# Editing a nanobody against a Bacteroidota STAS/SEC14 domain-containing protein

Target sequence: MKTVFEEDYLICHFDEESKVLHHIWKDKAKGDNFRKGLLKVYDTYIALKKDHPGLHWLADTRKLSVLPLADQQWLDDTWNELLFVQAGVKTHAVIIGDDAFAKYAMEKFKNTMNKRYASQQIKLETFVDEREAYDWFKKLNREG

Starting nanobody, numbered sequentially: EVQLVESGGGLVQAGGSLRLSCVASGIIDSDDVMAWYRQPPGNERDWVATIVSSRTQYADSVKGRFTVSRDNAKNTLYLQMNSLEPEDTATYYCWDALRSIWGQGTLVTVSS

The two are predicted to dock like this:
Amino acid sequence: MKTVFEEDYLICHFDEESKVLHHIWKDKAKGDNFRKGLLKVYDTYIALKKDHPGLHWLADTRKLSVLPLADQQWLDDTWNELLFVQAGVKTHAVIIGDDAFAKYAMEKFKNTMNKRYASQQIKLETFVDEREAYDWFKKLNREG
Amino acid sequence: EVQLVESGGGLVQAGGSLRLSCVASGIIDSDDVMAWYRQPPGNERDWVATIVSSRTQYADSVKGRFTVSRDNAKNTLYLQMNSLEPEDTATYYCWDALRSIWGQGTLVTVSS
């Protein structure tokens, strides 16, 4: 696993063995840095996908604060299209906080994305720790 | 503050070529993701091609025929369209992901 880039608000790793692009939000991720950070992870994914078919996407959102409404709308209207249709991400995991509100919100998100992007055949899962996410990716790598 | 203006559309016969341009009137972040979309008459807007830095992605329907490119010094995005087919008839839009900005479009008509 090596660090591909780091900012004050976001660190991104590539684990070549597991085929995982793994970004981790820091507690200072706010404003314009949120969108620019995601676009930078997107660019990194496109760069690595060429040599790593089946590259997995892992987001650690445990330190990500509540986003402004405009950014939530941008995620729904713009980001998900970039991610699942244009970049063609097939396998996506999110590490969330271990609390009832985070679990409920993420379960609703999963159901919505699975319905909206059914034709893309994406696999989207949530976990409360990093080990579980990597175990899931190792299983996917054996199957494919 | 940023506006996108497309140009280069027109009437062309099947098998022909056109090059579209999209000029940004403000400073575009070099890390931004830009794309071309098209809207055929009476249909929904479809994704065509995306560029970030120098990396490109294409819809299957245009792969091998269309090339997206970017000149950062001129704040300009290009779409080179070769081997045009009547099904490519559409209004072509430039798009900026960071700010979710669309241009006003340029009409391409491909006659048989």

Every structure and outcome here is a computed prediction; none comes from measurement.

## D to Y at position 32

Binder D32, in CDR1, only grazes target L39. Following this edit, the binder is predicted to bind less tightly than the starting design, our initial reference. Y32 finds no stable contact, and binder D29 loses its salt bridge to target K36. The ring may disturb the loop while offering nothing in return.

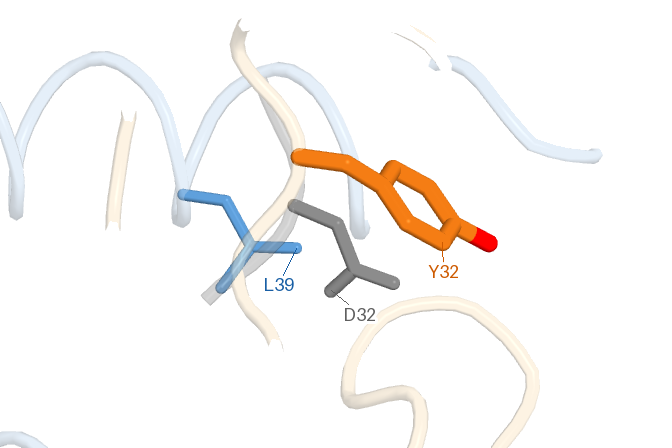
D to Y at position 32 near target L39, with the old side chain gray, the new one orange and target residues blue. Each close-up shows one of several predicted models, with close polar atoms joined by dashes; the text counts only contacts that most of the models share.

## L to Y at position 98

Binder L98, in CDR3, lies against target R35, K36 and L39, and its backbone hydrogen-bonds to R35. The predicted effect on binding is unfavorable. Tyrosine keeps those contacts, but the salt bridge from binder D29 to target K36 disappears. Leucine probably fits between the lysine and arginine stems with less disruption than a ring.

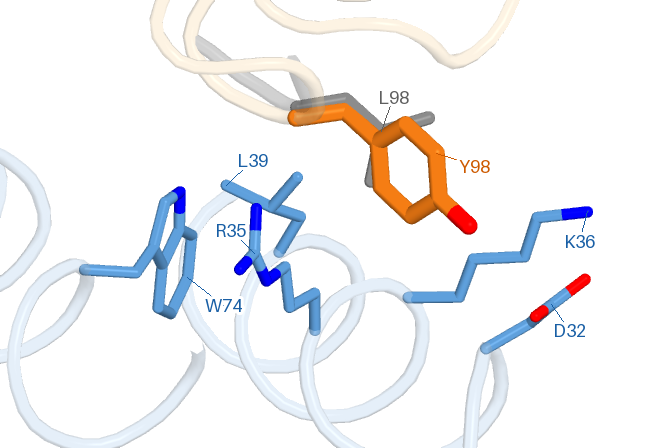
L to Y at position 98, with target R35, K36 and L39.

## D to L at position 31, A to L at position 97, L to S at position 98

Binder D31 brushes target L39, A97 hydrogen-bonds through its backbone to target W74, and L98 covers the R35 patch. Together, these edits sharply decrease predicted affinity. No reliable bound arrangement emerges. Lost hydrophobic surface at 98 or crowding at 97 could be responsible, but the trial cannot separate the edits.

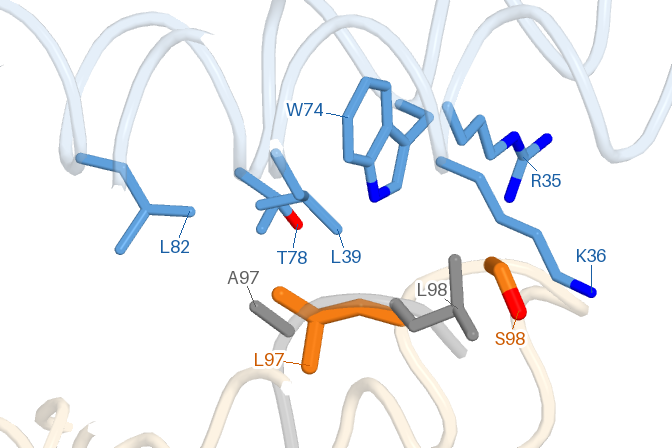
A to L at position 97 and L to S at position 98, with target R35, L39 and W74.

## V to T at position 33

Binder V33, in CDR1, rests against target L39 and Y42. Binding-wise, the variant is predicted to be about unchanged, so the reference stays. T33 only skims target L39, Y42 and L82, and binder D29 loses its salt bridge. Threonine's valine-like shape may be enough here, and losing that bridge evidently need not be costly.

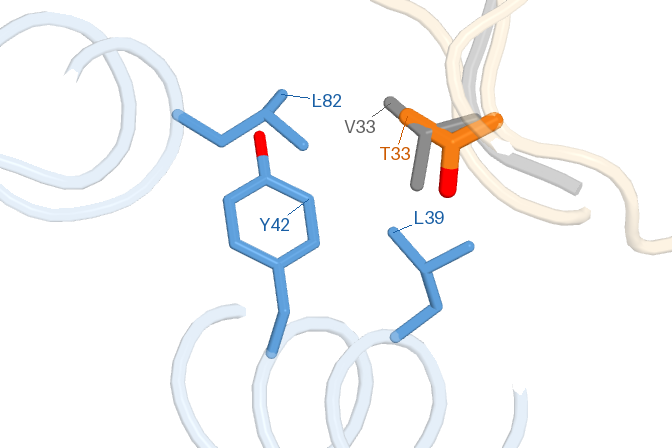
V to T at position 33, with target L39, Y42 and L82.

## S to D at position 30, T to E at position 50, R to A at position 55

Binder S30 has no lasting target contact. In CDR2, T50 hydrogen-bonds to target Q86, while R55 forms a salt bridge with target D43 and leans on I46 and A47. The predicted outcome for binding is an improvement, and all three edits enter the reference.

Binder E50 hydrogen-bonds to target Y42 and lies against Y42 and Q86. D30 makes no steady contact, and A55 only brushes target D43 and I46. Elsewhere, binder D31 now meets target K40, while binder W47 loses its hydrogen bond to Q86. Glutamate's longer reach may help, but no edit can take sole credit.

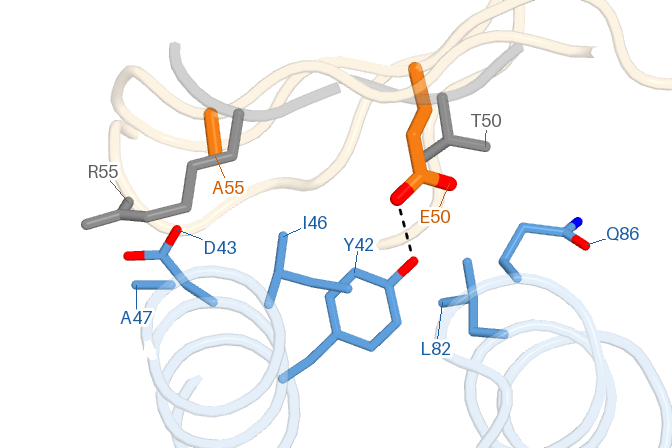
T to E at position 50 and R to A at position 55, with target Y42, D43, I46 and Q86.

## D to T at position 32

Binder D32 has only marginal contact with target L39. Following this edit, the binder is expected to bind less tightly. T32 touches L39 just as lightly, so contacts don't explain the drop. Since tyrosine also fares worse, aspartate may contribute through its charge or the loop's shape.

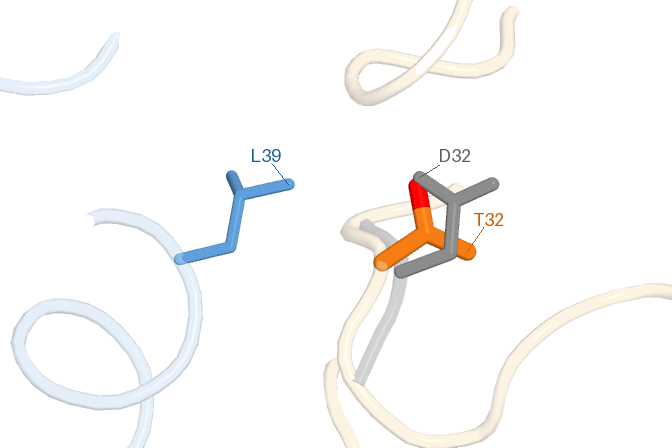
D to T at position 32, with target L39.

## V to F at position 33

Binder V33 sits against the side chains of target L39 and Y42. The predicted effect on binding is strongly unfavorable. The variant has no dependable placement on the target. Given that threonine is tolerated, the likely problem is size: even a hydrophobic patch needs room to accept a ring.

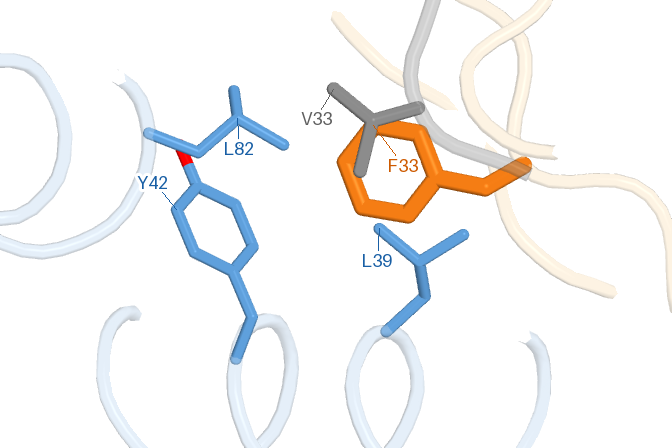
V to F at position 33, with target L39, Y42 and L82.

## S to F at position 100

Binder S100, in CDR3, hydrogen-bonds to target T78. This edit greatly decreases predicted affinity. The complex cannot be modelled with confidence. Phenylalanine has no side-chain group to replace that hydrogen bond, and its bulk may keep the loop from seating.

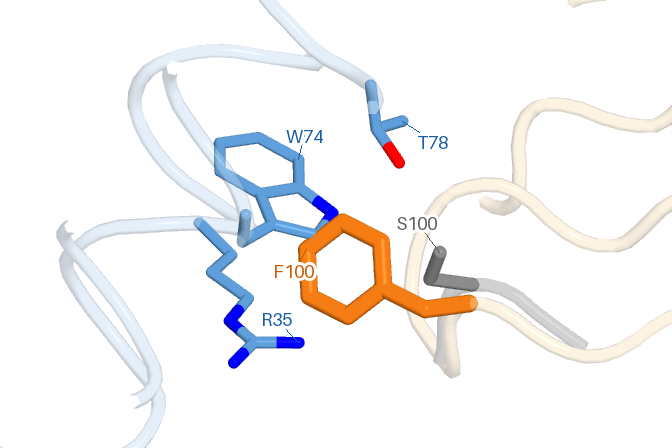
S to F at position 100, laid onto the earlier design's pose, with target R35, W74 and T78.

## V to T at position 52

Binder V52, in CDR2, presses against target D43. Binding-wise, the variant is predicted to be improved, and it becomes the reference. T52 hydrogen-bonds to D43 and fits against both D43 and Y42. Swapping a methyl for a hydroxyl likely gives the carboxylate a polar partner while preserving the branched shape.

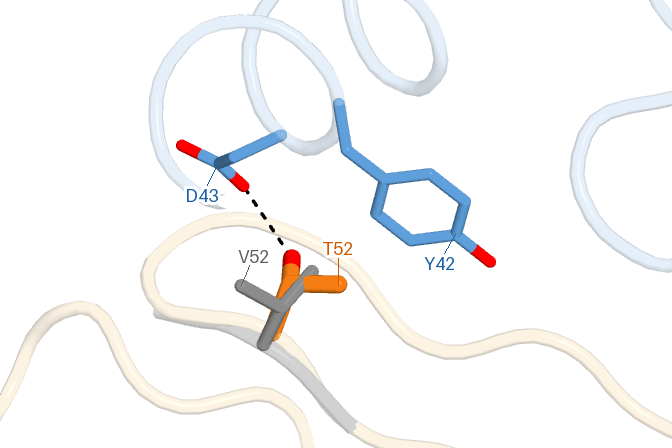
V to T at position 52, with target Y42 and D43.

## S to R at position 53

Binder S53, also in CDR2, hydrogen-bonds to target D43. The computed outcome for binding is an improvement, so R53 is carried forward. Yet arginine gives up the hydrogen bond and hardly reaches D43. Longer-range attraction to the acid is possible, but direct contacts don't account for the gain.

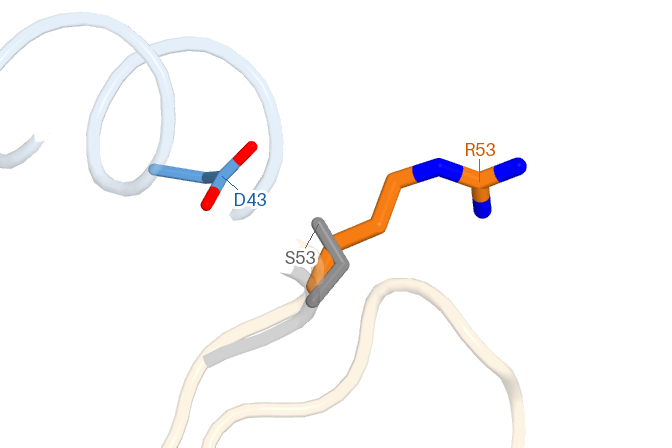
S to R at position 53, with target D43.

## S to T at position 54

Binder S54 hydrogen-bonds to target D43 through both backbone and side chain. Following this edit, the binder should bind about as tightly as the reference, by prediction, and S54 stays. T54 keeps both bonds and adds some packing against D43. The shared hydroxyl presumably matters more than the extra methyl.

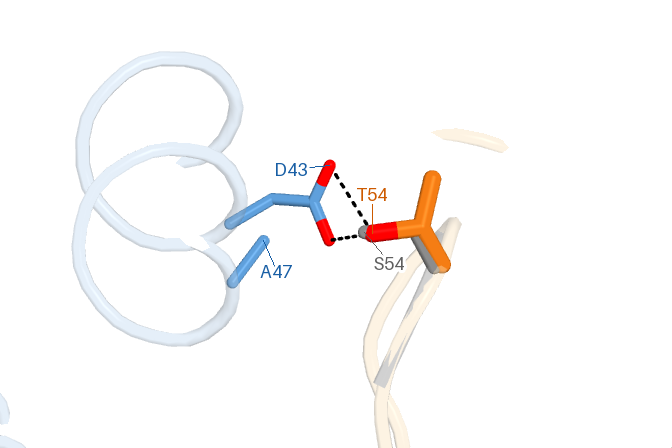
S to T at position 54, with target D43 and A47.

## D to L at position 31

In the current reference, binder D31 lies along target K40 and forms a salt bridge with it. The predicted effect on binding is unfavorable. L31 still touches K40 but cannot pair with its charge, and binder R53 now sits close to that lysine. The edit seems to trade an attraction for a repulsion.

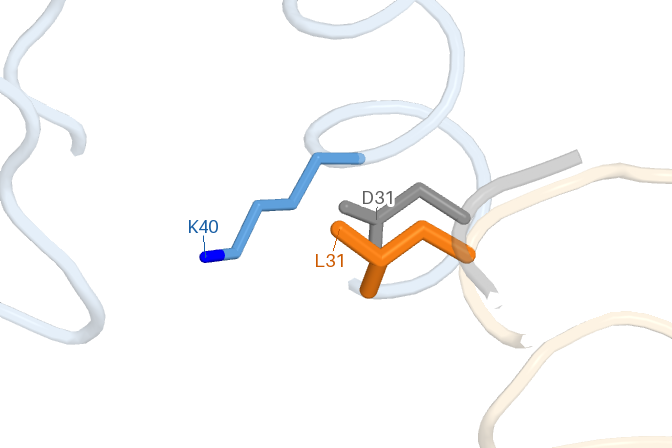
D to L at position 31, with target K40.

## D to E at position 31, A to V at position 97, L to I at position 98

Binder D31 pairs with target K40, A97's backbone bonds to target W74, and L98 contacts target R35, K36 and L39. These edits decrease predicted affinity by a wide margin.

E31 touches K40 without the salt bridge, and I98 keeps leucine's contacts. V97 adds contact with target L39 and L82, while binder W95 loses L82. Binder Q57 gains a hydrogen bond to target Y42. Valine may displace the tryptophan, though the lost salt bridge could matter too. Even conservative substitutions can be costly in combination.

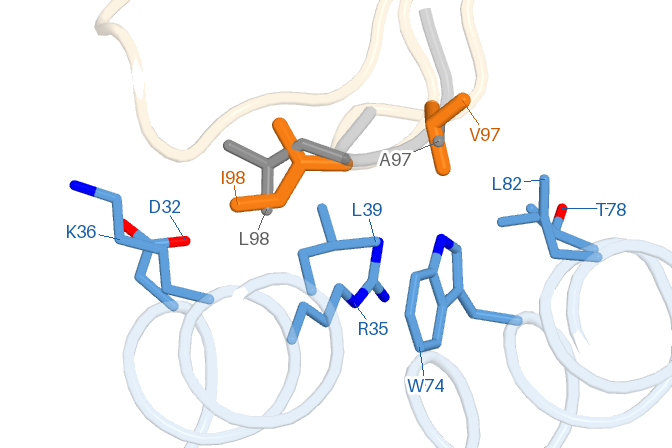
A to V at position 97 and L to I at position 98, with target R35, L39, W74 and L82.

## S to N at position 54, W to F at position 95, L to W at position 98

Binder S54 bonds to target D43, W95 in CDR3 spans target T78 and L82, and L98 occupies the R35 patch. Binding-wise, this variant is predicted to be impaired.

N54 preserves the bonds to D43, but the smaller F95 reaches only T78. W98 keeps leucine's contacts and extends to the target's D32, while binder D29 no longer rests against target K36. Reduced coverage at 95 and extra bulk at 98 are both plausible causes.

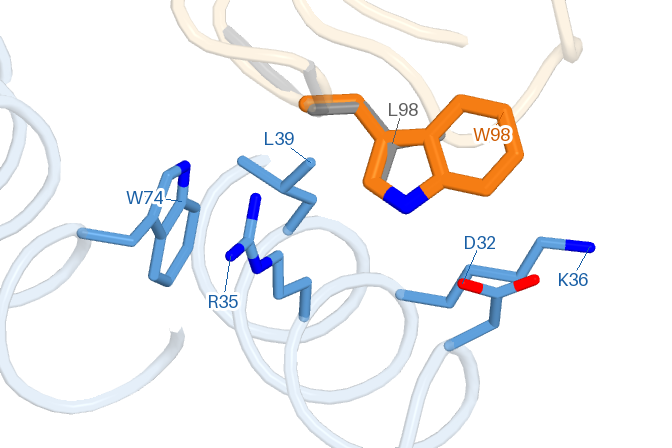
L to W at position 98, with target D32, R35, K36 and L39.

## S to N at position 100

Binder S100 offers its hydroxyl to target T78. The expected outcome for binding is essentially no change, and serine stays. N100 also hydrogen-bonds to T78, and binder R53 picks up a backbone hydrogen bond to target D43. Set beside phenylalanine, this suggests the position needs a compact polar group.

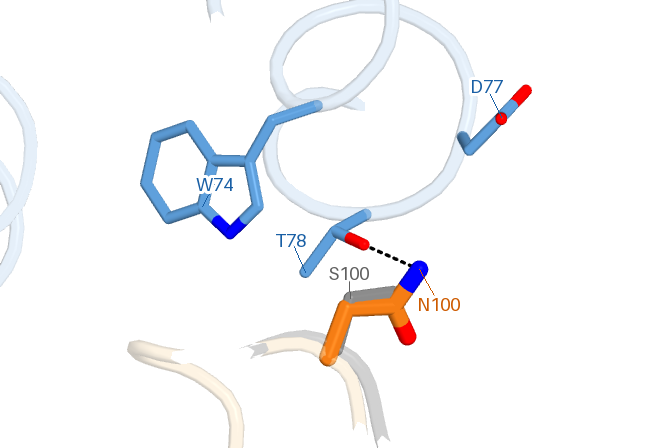
S to N at position 100, with target W74, D77 and T78.

## Q to H at position 57, A to F at position 97, R to E at position 99

Binder Q57, in CDR2, lies against target I46 and hydrogen-bonds to K49 and the backbone of Q86. Binder A97 bonds to target W74, and R99 grazes target R35. Following these edits, the binder is predicted to bind far less tightly.

H57 keeps I46 but loses both hydrogen bonds, and E99 still only grazes R35. F97 reaches target T78 and L82, while binder W95 again loses L82. Binder S100 gains a hydrogen bond to W74. Every enlargement at 97 accompanies a large predicted loss, which suggests crowding, although none is tested alone.

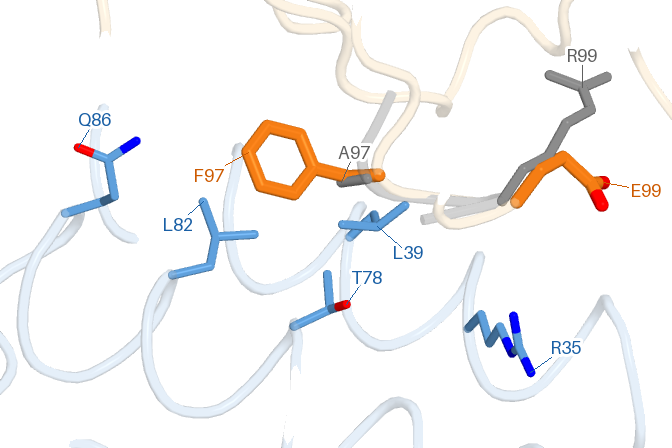
A to F at position 97 and R to E at position 99, with target R35, T78 and L82.

## V to R at position 33

Binder V33 covers target L39 and Y42. The predicted effect on binding is severely unfavorable. R33 abandons both for target L82. Binder Q57 loses its hydrogen bonds to target K49 and Q86, and binder R53 approaches the like-charged target K40. A long, charged side chain probably fits this confined spot so poorly that the interface shifts.

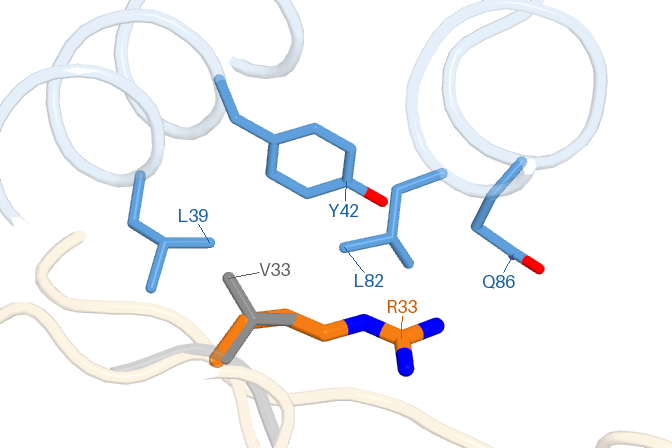
V to R at position 33, with target L39, Y42 and L82.

## L to W at position 98

Binder L98 nestles against target R35, K36 and L39. On its own, this edit markedly decreases predicted affinity. W98 retains R35 and L39 and reaches the target's D32, but both it and binder D29 lose their packing against K36. As with tyrosine, a ring seems to unsettle this corner. The predicted loss is milder alongside N54 and F95, so the effects may not simply add.

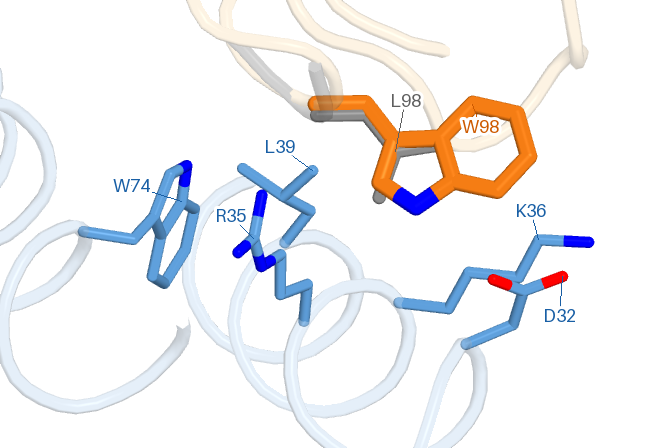
L to W at position 98, with target D32, R35, K36 and L39.

## What this target wants from a binder

The best design carries S to D at position 30, T to E at position 50, V to T at position 52, S to R at position 53 and R to A at position 55. It is predicted to bind far better than the start, with a confidently modelled interface.

Final sequence: EVQLVESGGGLVQAGGSLRLSCVASGIIDDDDVMAWYRQPPGNERDWVAEITRSATQYADSVKGRFTVSRDNAKNTLYLQMNSLEPEDTATYYCWDALRSIWGQGTLVTVSS

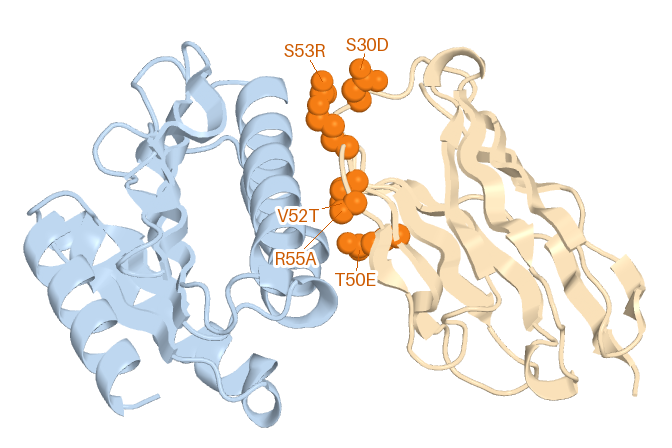
The final complex, with the target pale blue, the binder pale orange and side chains that differ from the start as orange spheres.

The predictions favor close-fitting side chains on the target's helices. Binder position 33 suits a small branched residue, valine or threonine, against target L39 and Y42. In CDR3, they favor leucine at 98 against target R35, K36 and L39, and a small polar residue at 100 for target T78. With less certainty, they favor keeping binder A97 small and W95 spanning target T78 and L82.

Around target D43, the predictions favor hydroxyls at binder positions 52 and 54, plus arginine at 53 for unclear reasons. Binder E50 and Q57 supply hydrogen bonds to target Y42, K49 and Q86, with binder W47 resting against Q86, though their individual contributions are untested. In CDR1, binder D29 and D31 pair with target K36 and K40, and aspartate is also preferred at 32.

The predictions argue against bulky residues at binder positions 33 and 100, rings at 98, removing the acid at 31, and probably anything larger than alanine at 97. Extra contacts seem to offer little when they cost a neighboring residue its own.